# A minibinder for a HIT domain protein

The target is a HIT domain-containing protein from Chloroflexota, possibly just one domain of it.

Target sequence: METMWAPWRSSYVTNIASKEEGKTKRGCVFCSALEAENDLDRFIIHRSENAFVILNLYPYNNGHMLVIPNQHVSTLDELDRSVLHELMDLVVKAQHVLLQTYSPQGINVGLNMGSAAGAGIDQHLHFHVLPRWSADSNFMTTVGKTRVIPESLDESWRKIRENWDKS

Starting 79-residue binder: GYDSLSEFDKYFFDNMKSILRWYEASGGVISPEEFINFLKEILEDLKEYLEESNADAFNAALETGDIDAIKSFINDILQ

Computed backbone of the complex, before any changes:
Amino acid sequence: METMWAPWRSSYVTNIASKEEGKTKRGCVFCSALEAENDLDRFIIHRSENAFVILNLYPYNNGHMLVIPNQHVSTLDELDRSVLHELMDLVVKAQHVLLQTYSPQGINVGLNMGSAAGAGIDQHLHFHVLPRWSADSNFMTTVGKTRVIPESLDESWRKIRENWDKS
Amino acid sequence: GYDSLSEFDKYFFDNMKSILRWYEASGGVISPEEFINFLKEILEDLKEYLEESNADAFNAALETGDIDAIKSFINDILQ
């Protein structure tokens, strides 16, 4: 019936950056991903005109996606209104794809601006879109109360991208 | 071999392989030291769910500081 919650203690892709180079476009893992020729290698789900969607490397739950503007900017007011609308359209589609793929009991959507708010990569905006099940909220600080049987990143990518393309 | 791994060990090492591929495709924006520290964090978070001998062996591979040695370990344990 339901898969168990993935064990989770932190978001990992958003925590990789050189201290200095991650602050510029050259050292940014999101800007680097955008330039990738092979979508699977960087777990890119979808590319739109001014934004893209990737799978988080170490997702809190299966299917944790990041919705990201192409522009290397740190605050929402640096984006044109049309790009903000494009980002929200992708967040809506990511939510629909998660419902179709995993039948979760809920969806979290969130944005952390700045390291003090919890952003691992605070120089390039990214929206979190992730599935939730009622039991998973009991494990944010206590790993090991239930066993989770997660799917691999490659399998998650394939399933999500396939459903993205269908819808 | 792969078939003898527990289900969680299969999940873990399949993902280490995928994350290594991601690192190799990163275009040099991530240093080897940063990447190895990232893998050490993942291992520390999840080692209690792994078979102890496999967690210890992977930790030893990480402590080499050698990406090629880590890649070889991941490929070998998944065969």

The site combines helices and loops, mainly around target Tyr12 to Ser32, Leu40 to Phe43, Leu57 to Tyr60, and Met140 to Asp154. The binder meets it with two helices and their connecting loop. All structures and outcomes here are computed, and none is backed by experiment.

Each design makes swaps in the binder and is compared with the working design, the best so far.

## The first helix and the polar contacts

I'm tempted to drop Tyr11→Glu from the panel. Would that mean missing a better binder?

Prediction: No, drop it; modelled binding declines steeply. Tyr11 rests against target Pro150 and Glu151, while the variant has no reliable placement. A negative charge probably suits neither the nonpolar proline nor the neighbouring acid.

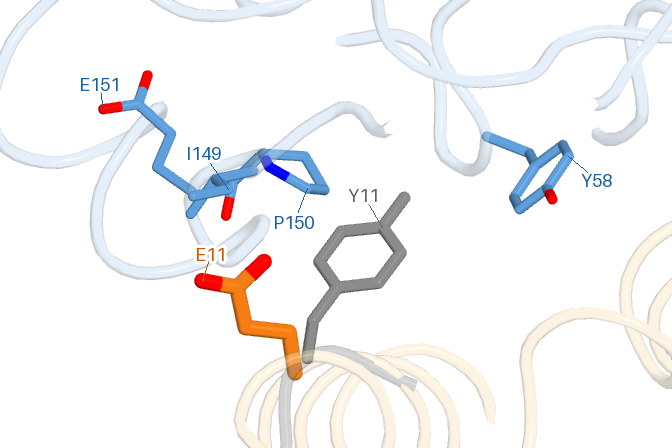
Tyr11→Glu near target Pro150 and Glu151, with the old side chain gray, the new one orange and target residues blue. Only one of the repeated predictions is pictured each time, with dashes for its possible hydrogen bonds; the text counts only contacts that most of the models share.

Is Arg21→Asp + Asp45→Asn expected to improve binding, or is it a liability?

Prediction: It's a serious liability. Arg21 forms salt bridges with target Asp41 and Asp154, and Asp45 hydrogen-bonds to target Tyr12. The variant's position is uncertain. Putting an acid between two acids is a likely cause, but neither swap is tested alone.

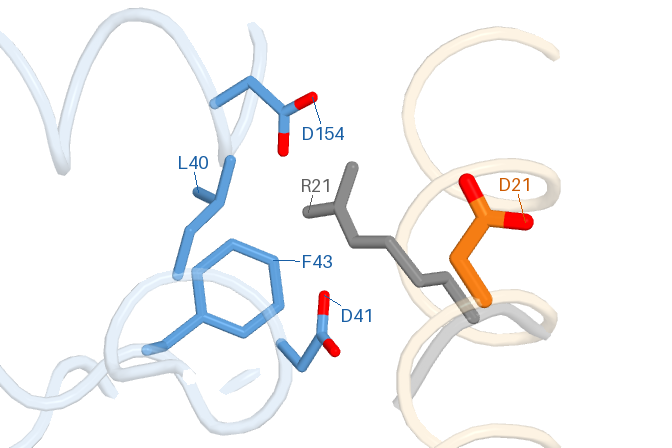
Arg21→Asp near target Asp41 and Asp154.

Pick the word for the Asp45→His variant's predicted binding: stronger or weaker?

Prediction: Much weaker. No dependable complex emerges. Aspartate is a compact acceptor for the hydroxyl of target Tyr12, and a bulkier, mostly neutral ring may be unable to reproduce that hydrogen bond.

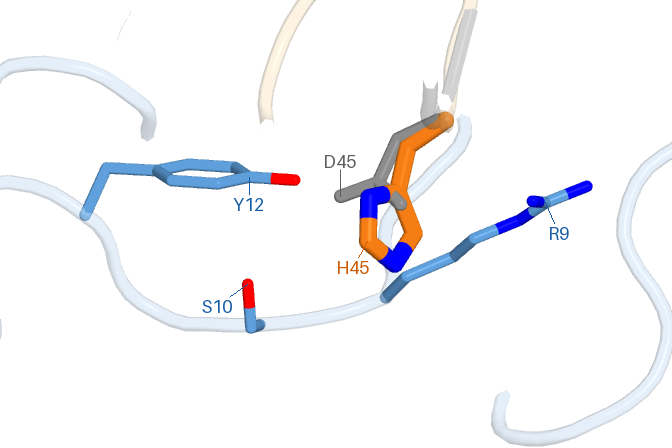
Asp45→His near target Arg9, Ser10 and Tyr12.

Would you expect Tyr11→Lys + Arg21→Glu to help this binder engage the target?

Prediction: No, it should greatly hinder engagement. The binder finds no convincing fit. Lysine replaces the ring lying on target Pro150, while glutamate could repel target Asp41 and Asp154, formerly the arginine's partners. Either swap could be responsible.

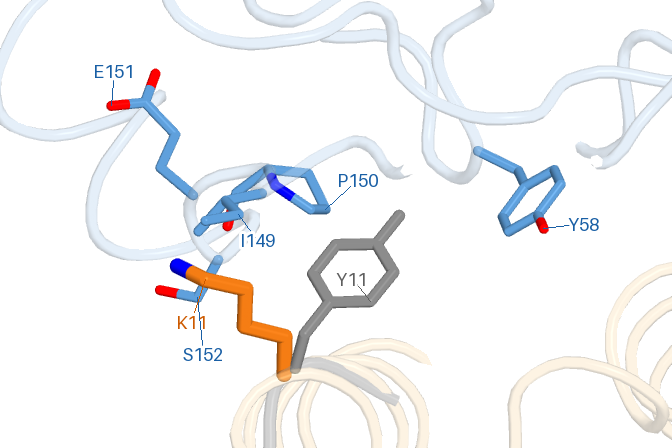
Tyr11→Lys near target Ile149, Pro150 and Glu151.

I need a binder at least as good as the working design. Does Ser18→Arg clear that bar?

Prediction: No, it falls far short. Binder Ser18 hydrogen-bonds to target Asp154; with arginine, the complex cannot be modelled with confidence. Although the charges are complementary, the long side chain may not fit where serine does, especially with binder Arg21 already at that aspartate.

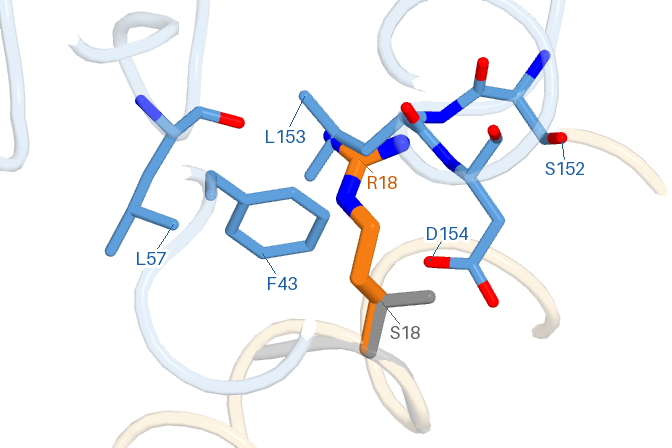
Ser18→Arg near target Leu153 and Asp154.

Give me a call on Ala25→His: keep, cut, or indifferent?

Prediction: Indifferent; computed binding is about flat. Like alanine, histidine touches target Asp41 and makes a backbone hydrogen bond to target Arg42. It adds a hydrogen bond to Asp41, perhaps offset by binder Glu34 moving near the like charge of target Glu21. The starting sequence remains the working design.

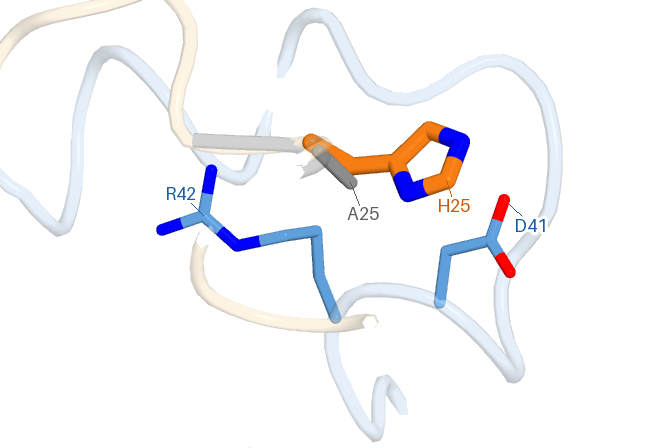
Ala25→His near target Asp41 and Arg42.

## The periphery, the tryptophan and the loop

Would dropping Gly1→Ser + Glu48→Tyr mean missing a better binder?

Prediction: Yes, keep it; it is expected to bind better. Neither position touches the target consistently before or after, so contacts do not explain the gain, and neither swap can claim it alone. Both enter the working design.

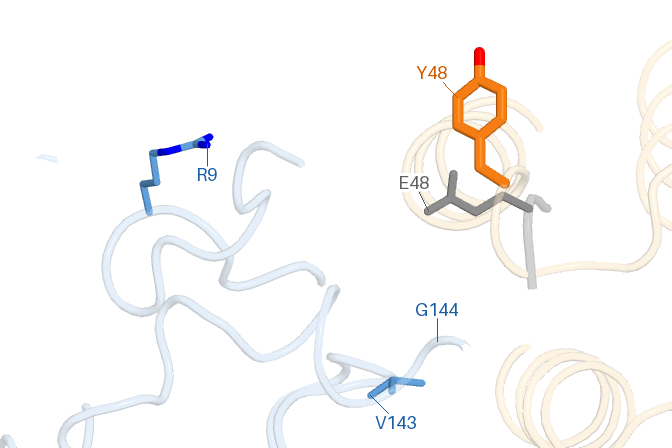
Glu48→Tyr near target Arg9, Val143 and Gly144.

Does Glu7→Asp + Trp22→Tyr improve modelled binding, or is it a liability?

Prediction: It's a major liability. Glu7 touches target Ile149, and Trp22 nestles among target Ile16, Arg42, Phe43 and Leu57. The variant has no trustworthy binding position. A smaller ring may underfill that largely nonpolar pocket, though shortening the acid could also contribute.

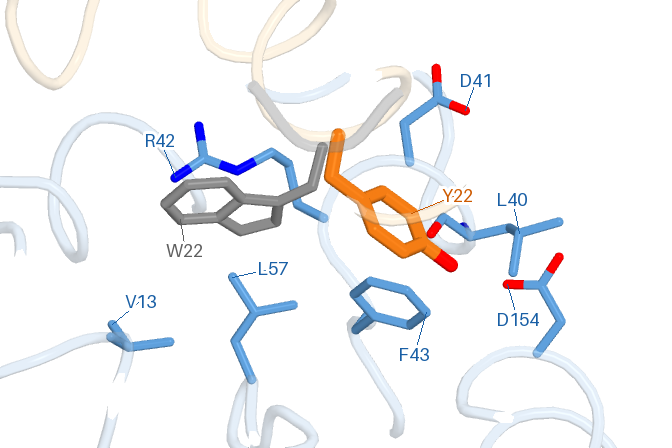
Trp22→Tyr near target Arg42, Phe43 and Leu57.

Is the Gly27→Ala variant's predicted binding stronger or weaker?

Prediction: Neither; about equal. Binder Gly27 only grazes target Ser32, and alanine makes no lasting contact. Binder Ser26 loses its backbone hydrogen bond to Ser32, while binder Ile30 gains contact with target Ala17. The loop seems to accommodate the methyl group, but the swap is not carried forward.

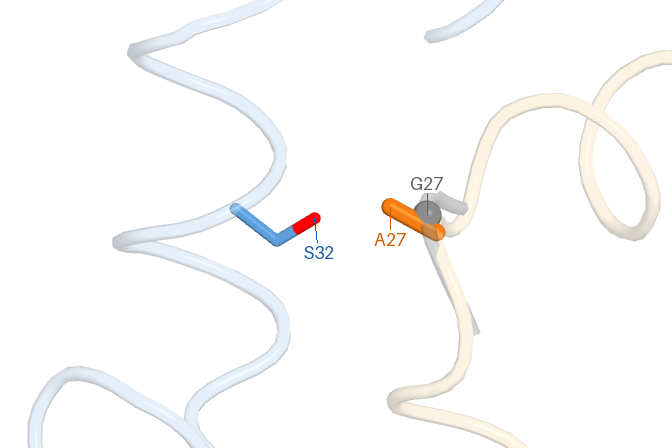
Gly27→Ala near target Ser32.

Would you expect Ile30→Leu to help engagement?

Prediction: No, engagement seems unaffected. Both side chains lie against target Ile16 and Val29, suggesting that nonpolar bulk matters more here than branching. Small packing gains elsewhere accompany the loss of binder Ala25's backbone hydrogen bond to target Arg42. Ile30 stays.

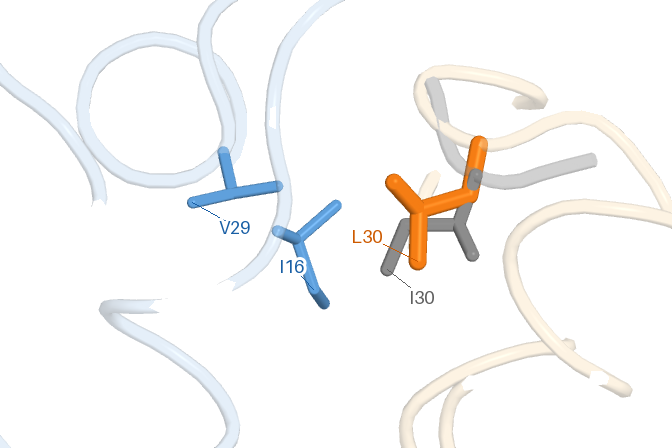
Ile30→Leu near target Ile16 and Val29.

## The flanks of the two helices

Does Tyr49→Asp at least match the working design?

Prediction: Yes, and surpasses it. Tyrosine's packing against target Met140 gives way to a salt bridge with target Arg147. Binder Leu46 also reaches target Pro59, while binder Phe8 leaves target Val143. The charge pairing plausibly outweighs the lost packing, and Asp49 joins the working design.

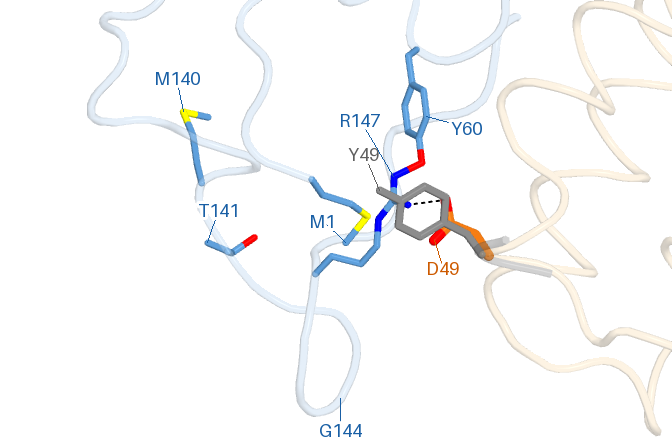
Tyr49→Asp near target Met140 and Arg147.

What's the call on Ile19→Val + Ala25→Arg: keep, cut, or indifferent?

Prediction: Cut; computed binding worsens sharply. Ile19 contacts target Leu57 and Leu153, and Ala25 sits against target Asp41 and Arg42. The variant cannot be placed reliably. Valine may leave a gap, or the new arginine may repel Arg42. Since histidine is tolerated at position 25, added size alone is a doubtful explanation.

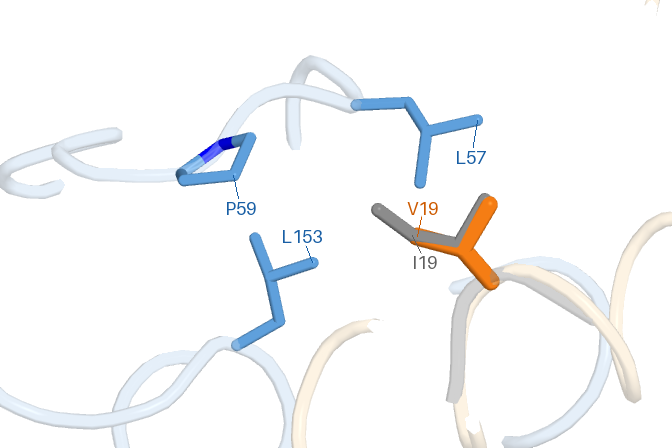
Ile19→Val near target Leu57, Pro59 and Leu153.

If I drop Phe8→Leu from the panel, do I miss a better binder?

Prediction: No, drop it; expected binding declines. Phenylalanine lies against target Tyr60 and Ile149, whereas leucine touches Pro150 instead. Binder Ala25 also loses its packing with target Arg42. The broad aromatic ring probably covers this patch better.

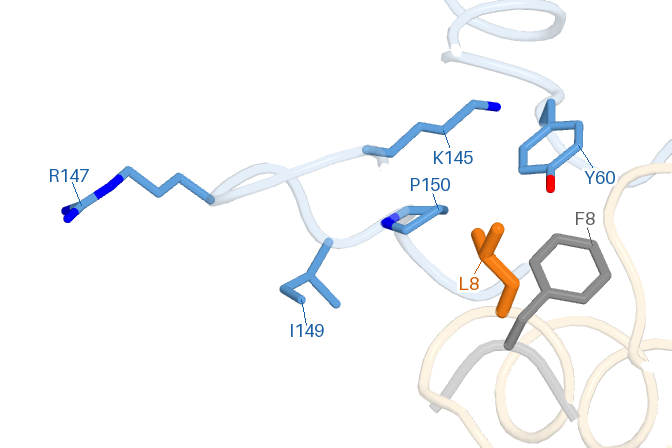
Phe8→Leu near target Tyr60, Ile149 and Pro150.

## The loop region and the first helix

Should Ser26→Ala + Glu34→Leu improve binding, or is it a liability?

Prediction: It's a large liability. Position 26 loses its backbone hydrogen bond to target Ser32 and merely brushes Ser32 and Arg42. Leu34 settles against target Ile16, which the glutamate hardly reaches. But the whole binder shifts: its Phe8 and Tyr11 leave target Ile149, and Tyr11 loses a hydrogen bond to target Tyr60's backbone. That displacement may be the cost, though it cannot be pinned on one swap.

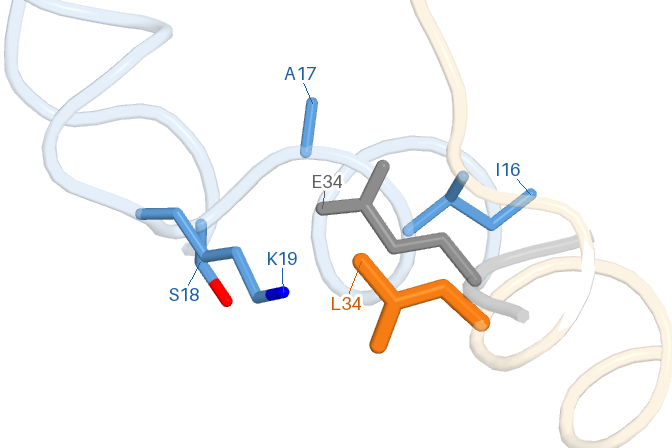
Glu34→Leu near target Ile16, Ala17 and Ser18.

Which word fits the modelled binding of Trp22→Leu: stronger or weaker?

Prediction: Far weaker. Without tryptophan spanning target Ile16, Arg42, Phe43 and Leu57, no credible arrangement appears. This swap stands alone, and leucine is also nonpolar, so the pocket seems to need the size and shape of the fused rings.

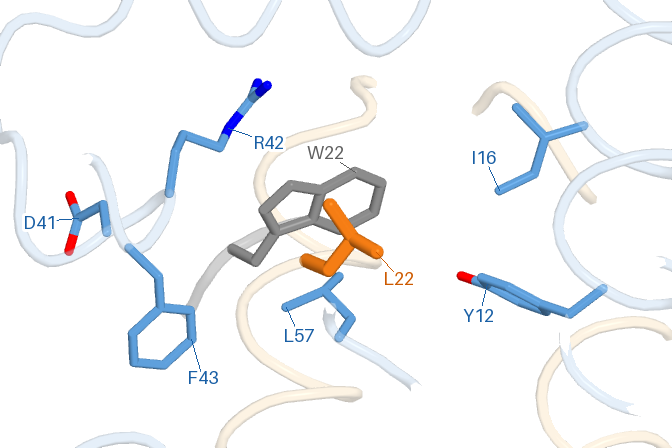
Trp22→Leu near target Ile16, Arg42, Phe43 and Leu57.

Would you expect Val29→Asp to help the binder engage?

Prediction: No, it should hinder engagement considerably. The binder's valine fits against target Gly27, Val29 and Ser32. Aspartate retains only Ser32, adding a hydrogen bond to it, and the first helix loses packing with target Leu57, Ile149 and Ser152. That bond apparently cannot repay the cost of a charge on a nonpolar patch.

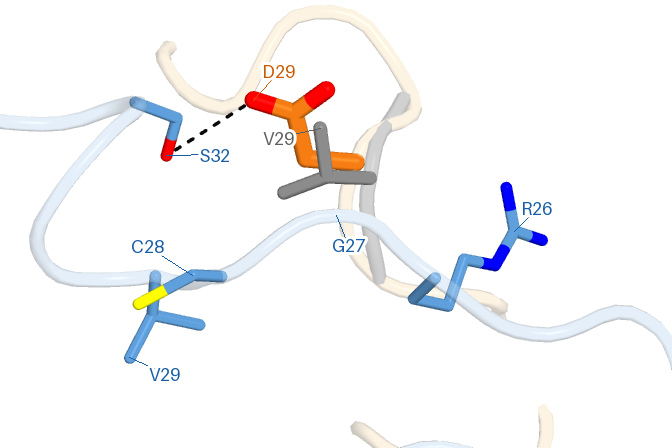
Binder Val29→Asp near target Gly27, Val29 and Ser32.

I need something no worse than the working design. Does Tyr11→Val clear that bar?

Prediction: Yes, and it exceeds it. Tyrosine here lies along target Ile149 to Ser152 and hydrogen-bonds to target Tyr60's backbone. Valine keeps only Pro150 and Ser152, and some packing elsewhere is lost, but binder Phe12 gains a backbone hydrogen bond to Tyr60. A compact nonpolar residue may let the helix seat better, which also fits the poor results with glutamate and lysine. Val11 is kept.

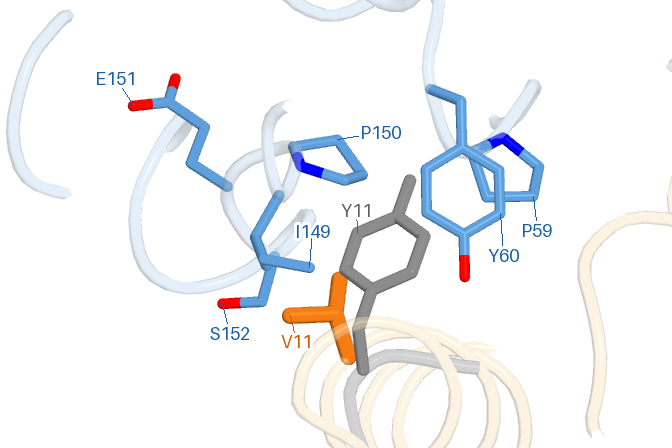
Tyr11→Val near target Tyr60, Pro150 and Ser152.

## The whole interface

The best design carries Gly1→Ser + Tyr11→Val + Glu48→Tyr + Tyr49→Asp. It is predicted to bind far better than the start, with a confidently modelled interface.

Final sequence: SYDSLSEFDKVFFDNMKSILRWYEASGGVISPEEFINFLKEILEDLKYDLEESNADAFNAALETGDIDAIKSFINDILQ

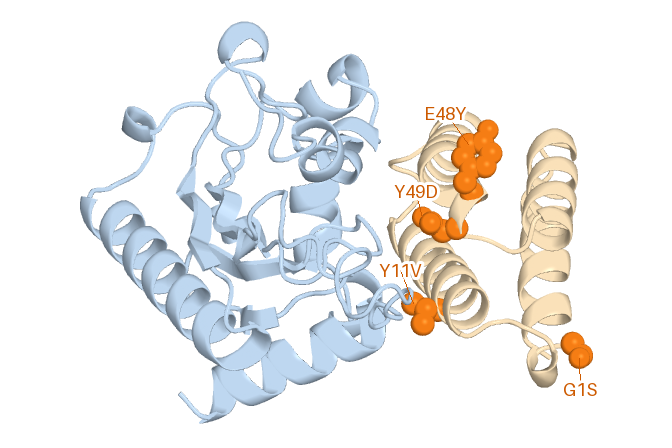
The final complex, with the target pale blue, the binder pale orange and side chains that differ from the start as orange spheres.

The predictions favor a nonpolar core built on binder Trp22, against target Ile16, Phe43 and Leu57, with Ile19 and Phe38 packing nearby. The binder's loop suits valine at 29 and isoleucine or leucine at 30. Along the first helix, they favor aromatic Phe8 against target Tyr60 and compact, uncharged Val11 against target Pro150.

Around that core, they favor well-matched polar partners: small binder Ser18 for target Asp154, Asp45 for target Tyr12 (a bond seen in the starting model), and Asp49 beside target Arg147, although the final model shows packing and a backbone hydrogen bond there in place of the salt bridge. Binder Arg21, bridging target Asp41 and Asp154, also looks worth preserving, though it is only changed in paired swaps.

The predictions argue against shrinking binder Trp22 or Phe8, placing an acid at 11 or 29, and putting arginine at 18 or histidine at 45. An added hydrogen bond is no guarantee of better predicted binding, particularly when it costs nonpolar packing.